Engineer: A methionine, followed in its loop by a proline and a cysteine, stands out at this site on Cystatin-B from Fasciolidae.

The target sequence is: MLCGGTTDTRTPDAGEKTKLEKVLREQLESHIGHTPQTVEVIEICTQVVAGTNYFAKVKIGDEDYIHARVFEAMPCHGGGVKVHSVQKNKTAADSLKYF

The starting design, a 93-residue minibinder, is: GEEEKEEVKERLLREFVASGLSKEEAMREVLRKLVREVERRMTERQRRENGEMLEAMARWFERQIRRNVAYMSQGQAERMLVIMVDELWKLLQ

Backbone model:
Amino acid sequence: MLCGGTTDTRTPDAGEKTKLEKVLREQLESHIGHTPQTVEVIEICTQVVAGTNYFAKVKIGDEDYIHARVFEAMPCHGGGVKVHSVQKNKTAADSLKYF
Amino acid sequence: GEEEKEEVKERLLREFVASGLSKEEAMREVLRKLVREVERRMTERQRRENGEMLEAMARWFERQIRRNVAYMSQGQAERMLVIMVDELWKLLQ
Repeated sequence: MLCGGTTDTRTPDAGEKTKLEKVLREQLESHIGHTPQTVEVIEICTQVVAGTNYFAKVKIGDEDYIHARVFEAMPCHGGGVKVHSVQKNKTAADSLKYF
Repeated sequence: GEEEKEEVKERLLREFVASGLSKEEAMREVLRKLVREVERRMTERQRRENGEMLEAMARWFERQIRRNVAYMSQGQAERMLVIMVDELWKLLQ
């Protein structure tokens, strides 16, 4: 499993949480079709490639969760952060997986 | 060249695998050695043009090591080592 590749799930550090929540607040609406009530990153796993793919469990409302894939490019590739894709209709108990 | 890059990659991988340190500490050593290998090979022009990028990339990789390596399998960590060599070596091109 080459991509096989995500780390174990962990809590993001403060810098990661801030970075991820910022880009998710800016970009989630286009992926889920509505403005989320909240944006709180609960836990992540990651994959280092030509940057870092983050797979994040995100609370977007009361009992309302999604899994989001966010890509952060290496500095040599511009360093940008972008929401790649989202899996809707998750629960707090659903485990993060590569997607 | 490409042959030299592959020789450095193979040596660093061998040292990483054989290390008695934690994966995180071993990978931090790999990064330190790799940065030194790249710096040693930079021309004066490359240092002027790419020195700040080398520092930015080294800091970025240090954060990845601190954040992620303890949560990686051995194989995932070895893949990260290969990525570090390939990306930092581009600063010599």

Analyst: That is target M74, which faces binder helices 3 and 4. The site also takes in the target's V48 to T52 stretch and its N-terminal segment. Every structure and binding outcome here comes from computed models of the complex, with nothing measured.

Engineer: Rate the binder edit E87D: does it help, hurt or make no difference?

Analyst: It is predicted to hurt. Position 87, on helix 4, touches target M74 with either acid, but with the shorter aspartate, binder M57 loses its own contact with M74. The nonpolar packing around that methionine probably suffers.

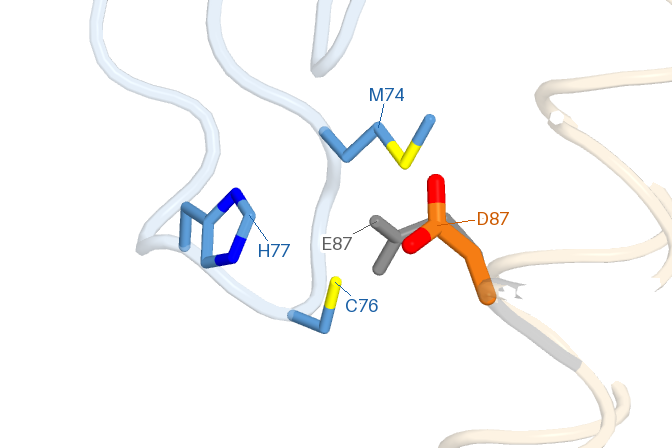
E87D is shown near target M74, C76 and H77, with the old side chain gray, the new one orange and target residues blue. Here and below, any dashes link polar atoms that lie close in one sampled model; the text follows the consensus of the predictions, so the two can differ.

Engineer: Might V30A+Q64M be expected to bind more poorly than the starting design?

Analyst: No, it should bind better in the models, and the pair becomes the working design. Position 30, on helix 2, has no steady target contact before or after. On helix 3, Q64 hydrogen-bonds to target T52, whereas M64 rests against it. Threonine offers a methyl as well as a hydroxyl, so a nonpolar neighbor may suit it, but neither edit is tested alone.

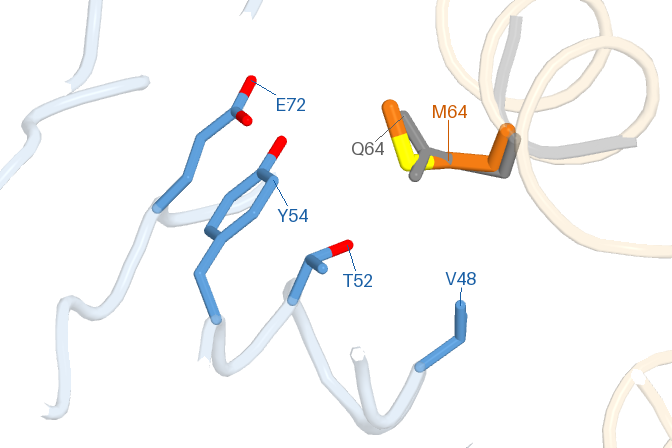
Q64M is shown with target V48, T52, Y54 and E72.

Engineer: Imagine the working design with R67Y+I83L. How would its affinity compare?

Analyst: Predicted affinity is lower. On helix 3, R67 forms salt bridges with target D13 and E16. Tyrosine lies against both and keeps the backbone hydrogen bond to target R10, but cannot pair charges. On helix 4, L83 adds target V48 and M74 to the V49 that isoleucine touches, while binder Y71 loses its packing against target D8. The lost salt bridges may outweigh the added packing, though the edits aren't separated.

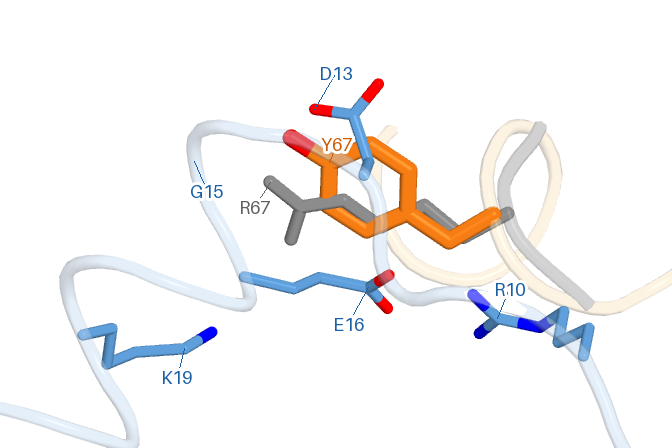
R67Y is shown with target R10, D13, E16 and K19.

Engineer: Is W60N+R67Y worse at binding than the working design?

Analyst: Yes, it is predicted to be far worse, and the binder can't be placed reliably, so there are no new contacts to read. W60, on helix 3, normally covers target G51, M74 and P75 and hydrogen-bonds to target E72. Asparagine is too small to replace that ring, a plausible cause, although R67's charge goes too.

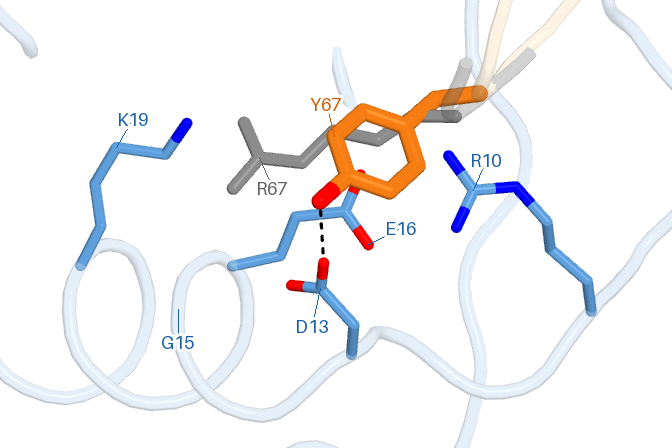
R67Y is shown beside target R10, D13, E16 and K19.

Engineer: How would you rate E87W?

Analyst: It helps in the prediction and joins the working design. Glutamate touches only target M74, while tryptophan spreads over target A50, M74, C76 and H77. A broad ring probably suits this largely nonpolar surface better than either acid.

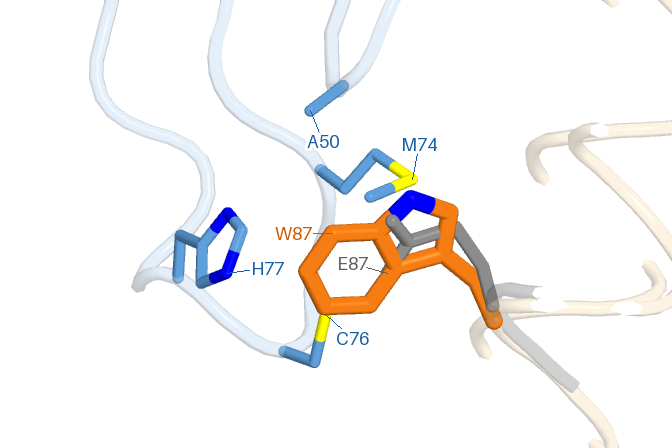
E87W is shown with target A50, M74, C76 and H77.

Engineer: Might F61Y be expected to bind more poorly?

Analyst: No, better binding is predicted, and it is carried forward. On helix 3, F61 sits against target M74, yet Y61 only grazes M74 and V49. Binder M64 and N68 both gain contact with target V48, while binder R67 loses its salt bridge to target E16. The helix may settle more favorably, but the tyrosine's own contacts don't explain the gain.

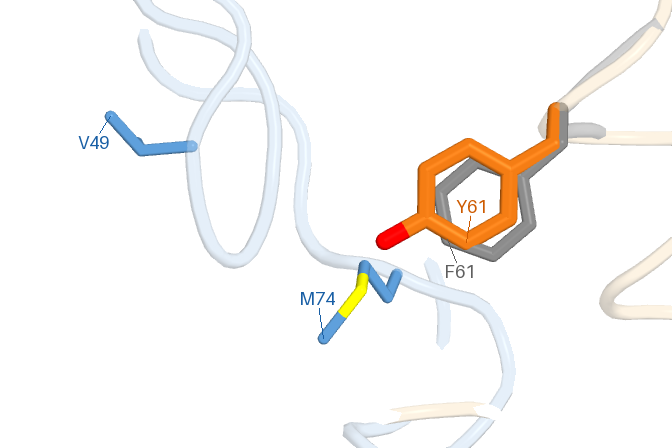
F61Y is shown with target V49 and M74.

Engineer: Suppose only I83K differs from the working design. How does affinity compare?

Analyst: Computed affinity is comparable, so I83 stays. By now the isoleucine just brushes target V49, and lysine has no steady contact, suggesting little is at stake here. Elsewhere, binder R67 regains its bridge to target E16 and binder M72 loses touch with target T7.

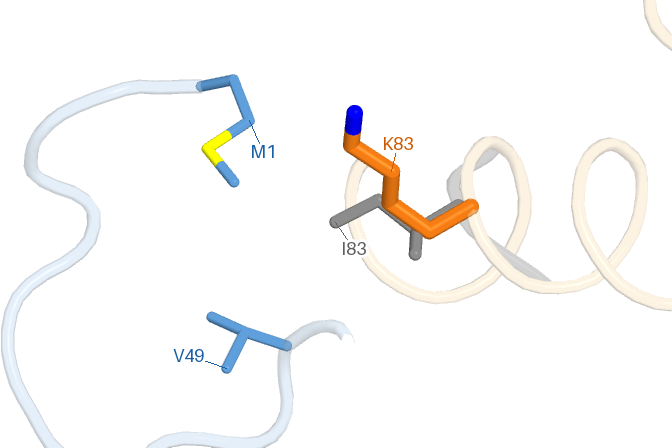
I83K is shown with target M1 and V49.

Engineer: Is A56M a worse binder than the working design?

Analyst: No, it is predicted to be equivalent, and isn't kept. Alanine on helix 3 already meets target P75, and the longer methionine finds no further partner.

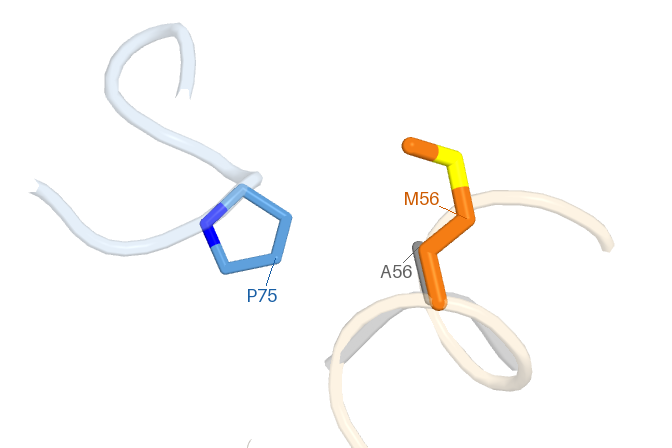
A56M is shown with target P75.

Engineer: Does Y71F help, hurt or change nothing?

Analyst: It is neutral in the prediction, so tyrosine stays. In the loop between helices 3 and 4, either ring lies along target T7, D8 and R10, with a backbone-to-backbone hydrogen bond to D8. Binder M72 loses contact with target T7, but the hydroxyl seems dispensable.

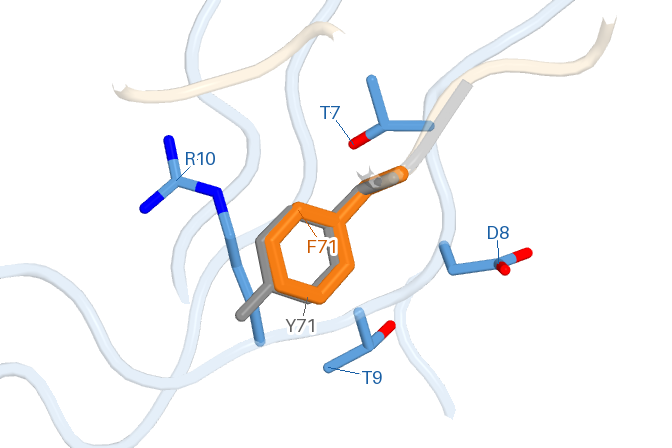
Y71F is shown with target T7, D8, T9 and R10.

Engineer: Would you expect poorer binding from A56L?

Analyst: No, predicted binding is similar, and alanine remains. Leucine again meets only target P75, while binder Q76 picks up a hydrogen bond to the backbone of target G4. As with methionine, extra bulk at 56 appears tolerated but unrewarded.

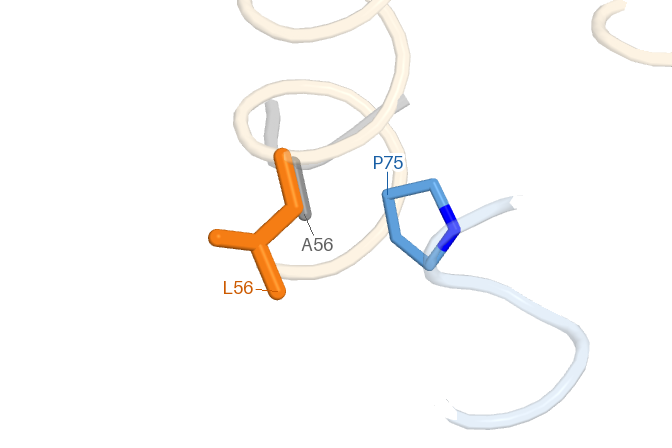
A56L is shown with target P75.

Engineer: Picture the working design with R66V+Q76F. What happens to affinity?

Analyst: Predicted affinity is far lower. R66, on helix 3, only skims target D13, and valine has no steady contact. Q76, on helix 4, hydrogen-bonds to the backbone of target T6. Phenylalanine gives that up to lie against target G5, T6 and Q47, and binder R67 regains target E16. The ring may leave a backbone polar group unpartnered, or valine may weaken the helix; the pair doesn't tell us which.

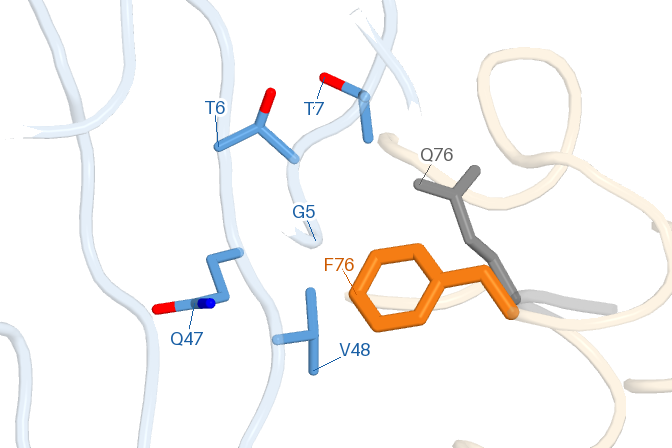
Q76F is shown with target G5, T6, T7, Q47 and V48.

Engineer: Is W60R worse than the working design?

Analyst: Yes, its predicted binding is far worse. Arginine forms a salt bridge with target E72, hydrogen-bonds to the backbone of E72 and A73, and still touches M74 and P75. But it loses target G51, binder M64 comes off target T52, and binder W87 comes off target M74. Binder Y61 gains M74 and R67 regains E16, evidently without compensating. The flat tryptophan ring probably supports the surrounding packing in a way a flexible, charged chain cannot.

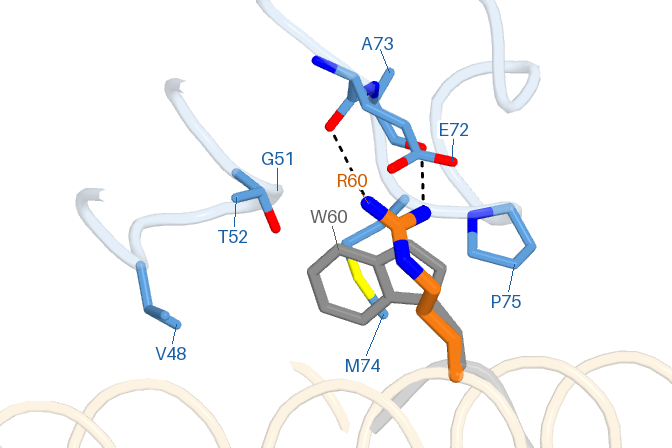
W60R is shown with target G51, T52, E72, A73, M74 and P75.

Engineer: What's your rating of Y71H?

Analyst: It is predicted to be neutral, and isn't adopted. Histidine keeps target T7, R10 and the backbone bond to D8, though it no longer packs against D8. Binder R79 gains a hydrogen bond to the backbone of target L2, and binder M72 loses target T7. All three rings preserve the same backbone pairing, which may be why they are interchangeable.

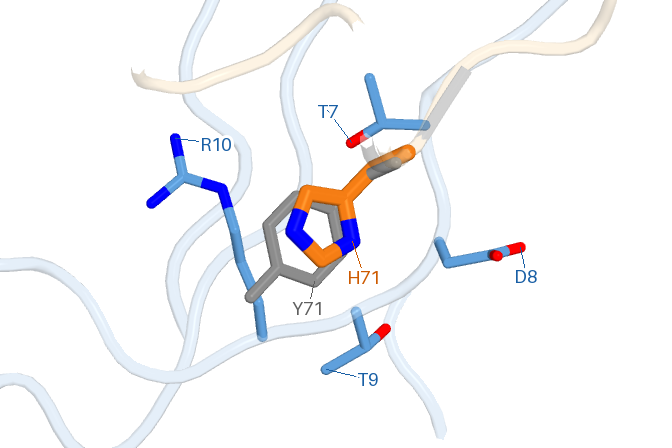
Y71H is shown with target T7, D8, T9 and R10.

Engineer: Might Y61N be expected to bind more poorly?

Analyst: Yes, far poorer binding is predicted, and the models yield no trustworthy arrangement of the complex. That is a large effect for a tyrosine in such light contact with target V49 and M74. Since phenylalanine also supports a complex, aromatic bulk here may brace the binder's own helices or neighboring side chains.

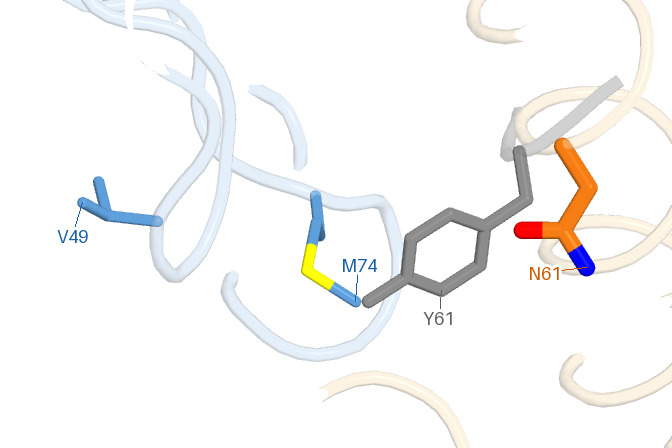
Y61N is shown with target V49 and M74.

Engineer: Imagine M72I as the only change. How would affinity compare?

Analyst: It is far lower in the prediction. From the binder's loop, M72 spans target T7 and V48, while isoleucine reaches only T7. Binder R67 regains target E16 and binder Q76 bonds to the backbone of target G4, yet neither rescues it. Reaching V48 likely takes a long, unbranched side chain.

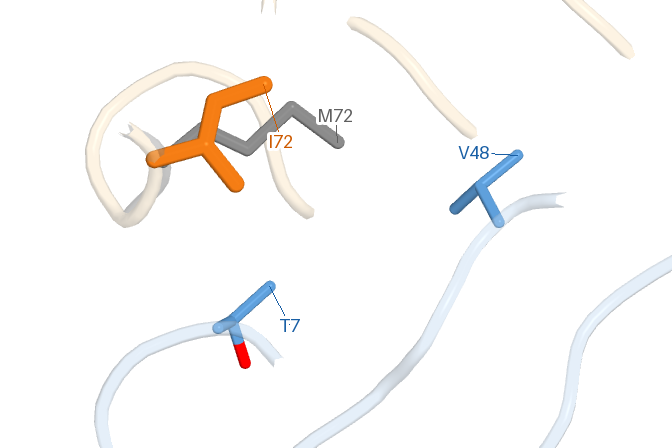
M72I is shown with target T7 and V48.

Engineer: Is Q76R+M80I worse at binding?

Analyst: Yes, it is predicted to be far worse. R76 keeps the hydrogen bond to target T6 and adds contact with target G5, and I80, also on helix 4, touches target V48 as methionine does. The losses lie elsewhere: binder M64, Y71 and M72 lose packing against target T52, D8 and T7 respectively, though binder Y61 gains M74. The fit seems to shift, and neither edit can be singled out.

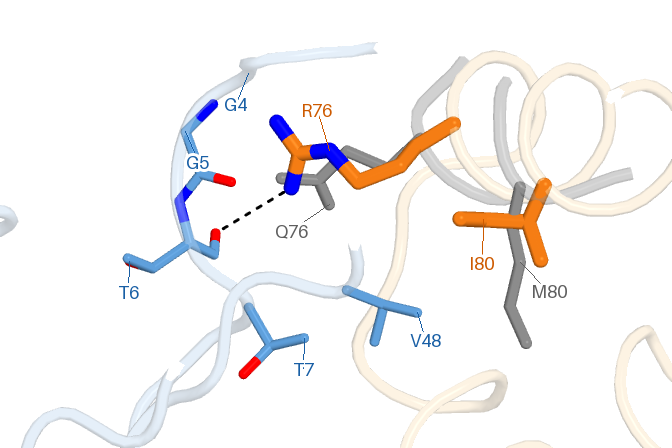
Q76R+M80I is shown with target G4, G5, T6, T7 and V48.

Engineer: Rate M53E: helpful, harmful or neutral?

Analyst: It is predicted to hurt a great deal. M53, on helix 3, covers target P75 and C76, while glutamate retains only C76. Binder R67 regains target E16, to no apparent benefit. A carboxylate is probably a poor match for this nonpolar loop, echoing position 87.

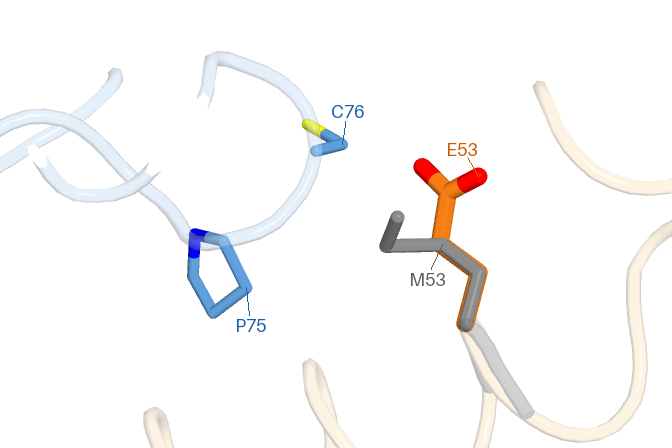
M53E is shown with target P75 and C76.

Engineer: Should poorer binding be expected from R79K?

Analyst: No, modelled binding is similar, so arginine stays. R79, on helix 4, makes glancing contact with target M1 and G4, and lysine leans on target L2 instead. The target's N-terminal tip appears indifferent between these long, positive side chains.

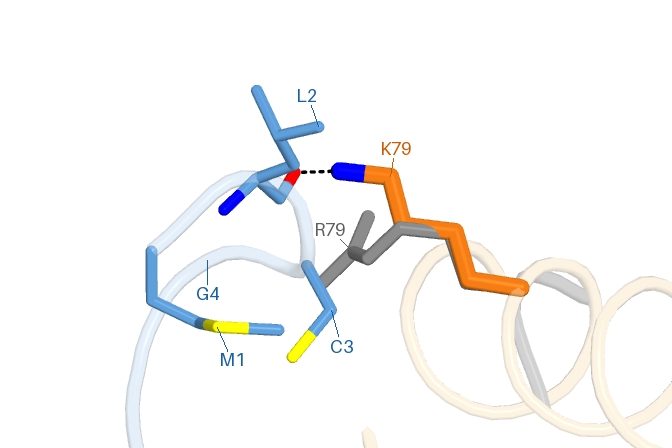
R79K is shown with target M1, L2, C3 and G4.

Engineer: Which design comes out best overall?

Analyst: The one carrying V30A+F61Y+Q64M+E87W. It is predicted to bind far better than the start, with a confidently modelled interface.

Its sequence is: GEEEKEEVKERLLREFVASGLSKEEAMREALRKLVREVERRMTERQRRENGEMLEAMARWYERMIRRNVAYMSQGQAERMLVIMVDWLWKLLQ

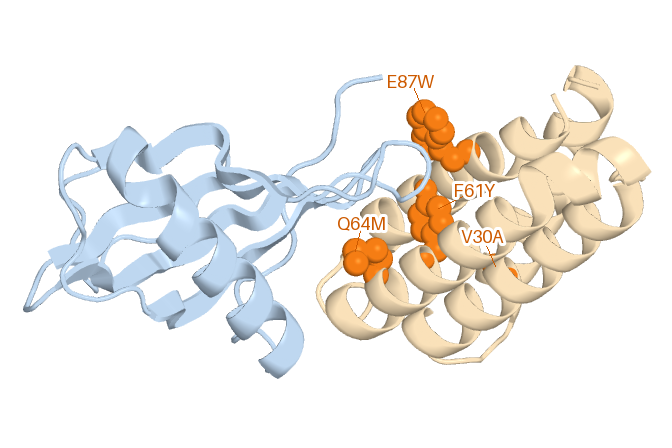
The whole final complex is shown with the target pale blue, the binder pale orange and side chains that differ from the start as orange spheres.

Engineer: So what does this target want from a binder?

Analyst: The predictions favor broad nonpolar cover for the target's M74, P75 and C76 loop, supplied by binder M53, M57, W60 and W87. They also favor an aromatic at binder 61, tyrosine over phenylalanine. Target V48 is met by binder M64, M72 and M80, with the clearest evidence for methionine's reach at 72.

Around that core, the favored design has polar partners: binder R67 for target D13, N68 for target R10 and T46, and Q76 for the backbone of target T6, though none is tested alone. Any of the tested rings serves at binder 71, while 56, 79 and 83 tolerate the single edits tried without gain.

The predictions argue against acids at binder 53 and 87, replacing W60, shrinking 61 to asparagine and putting branched isoleucine at 72. They give no reason to trade close nonpolar fit for an extra salt bridge or hydrogen bond.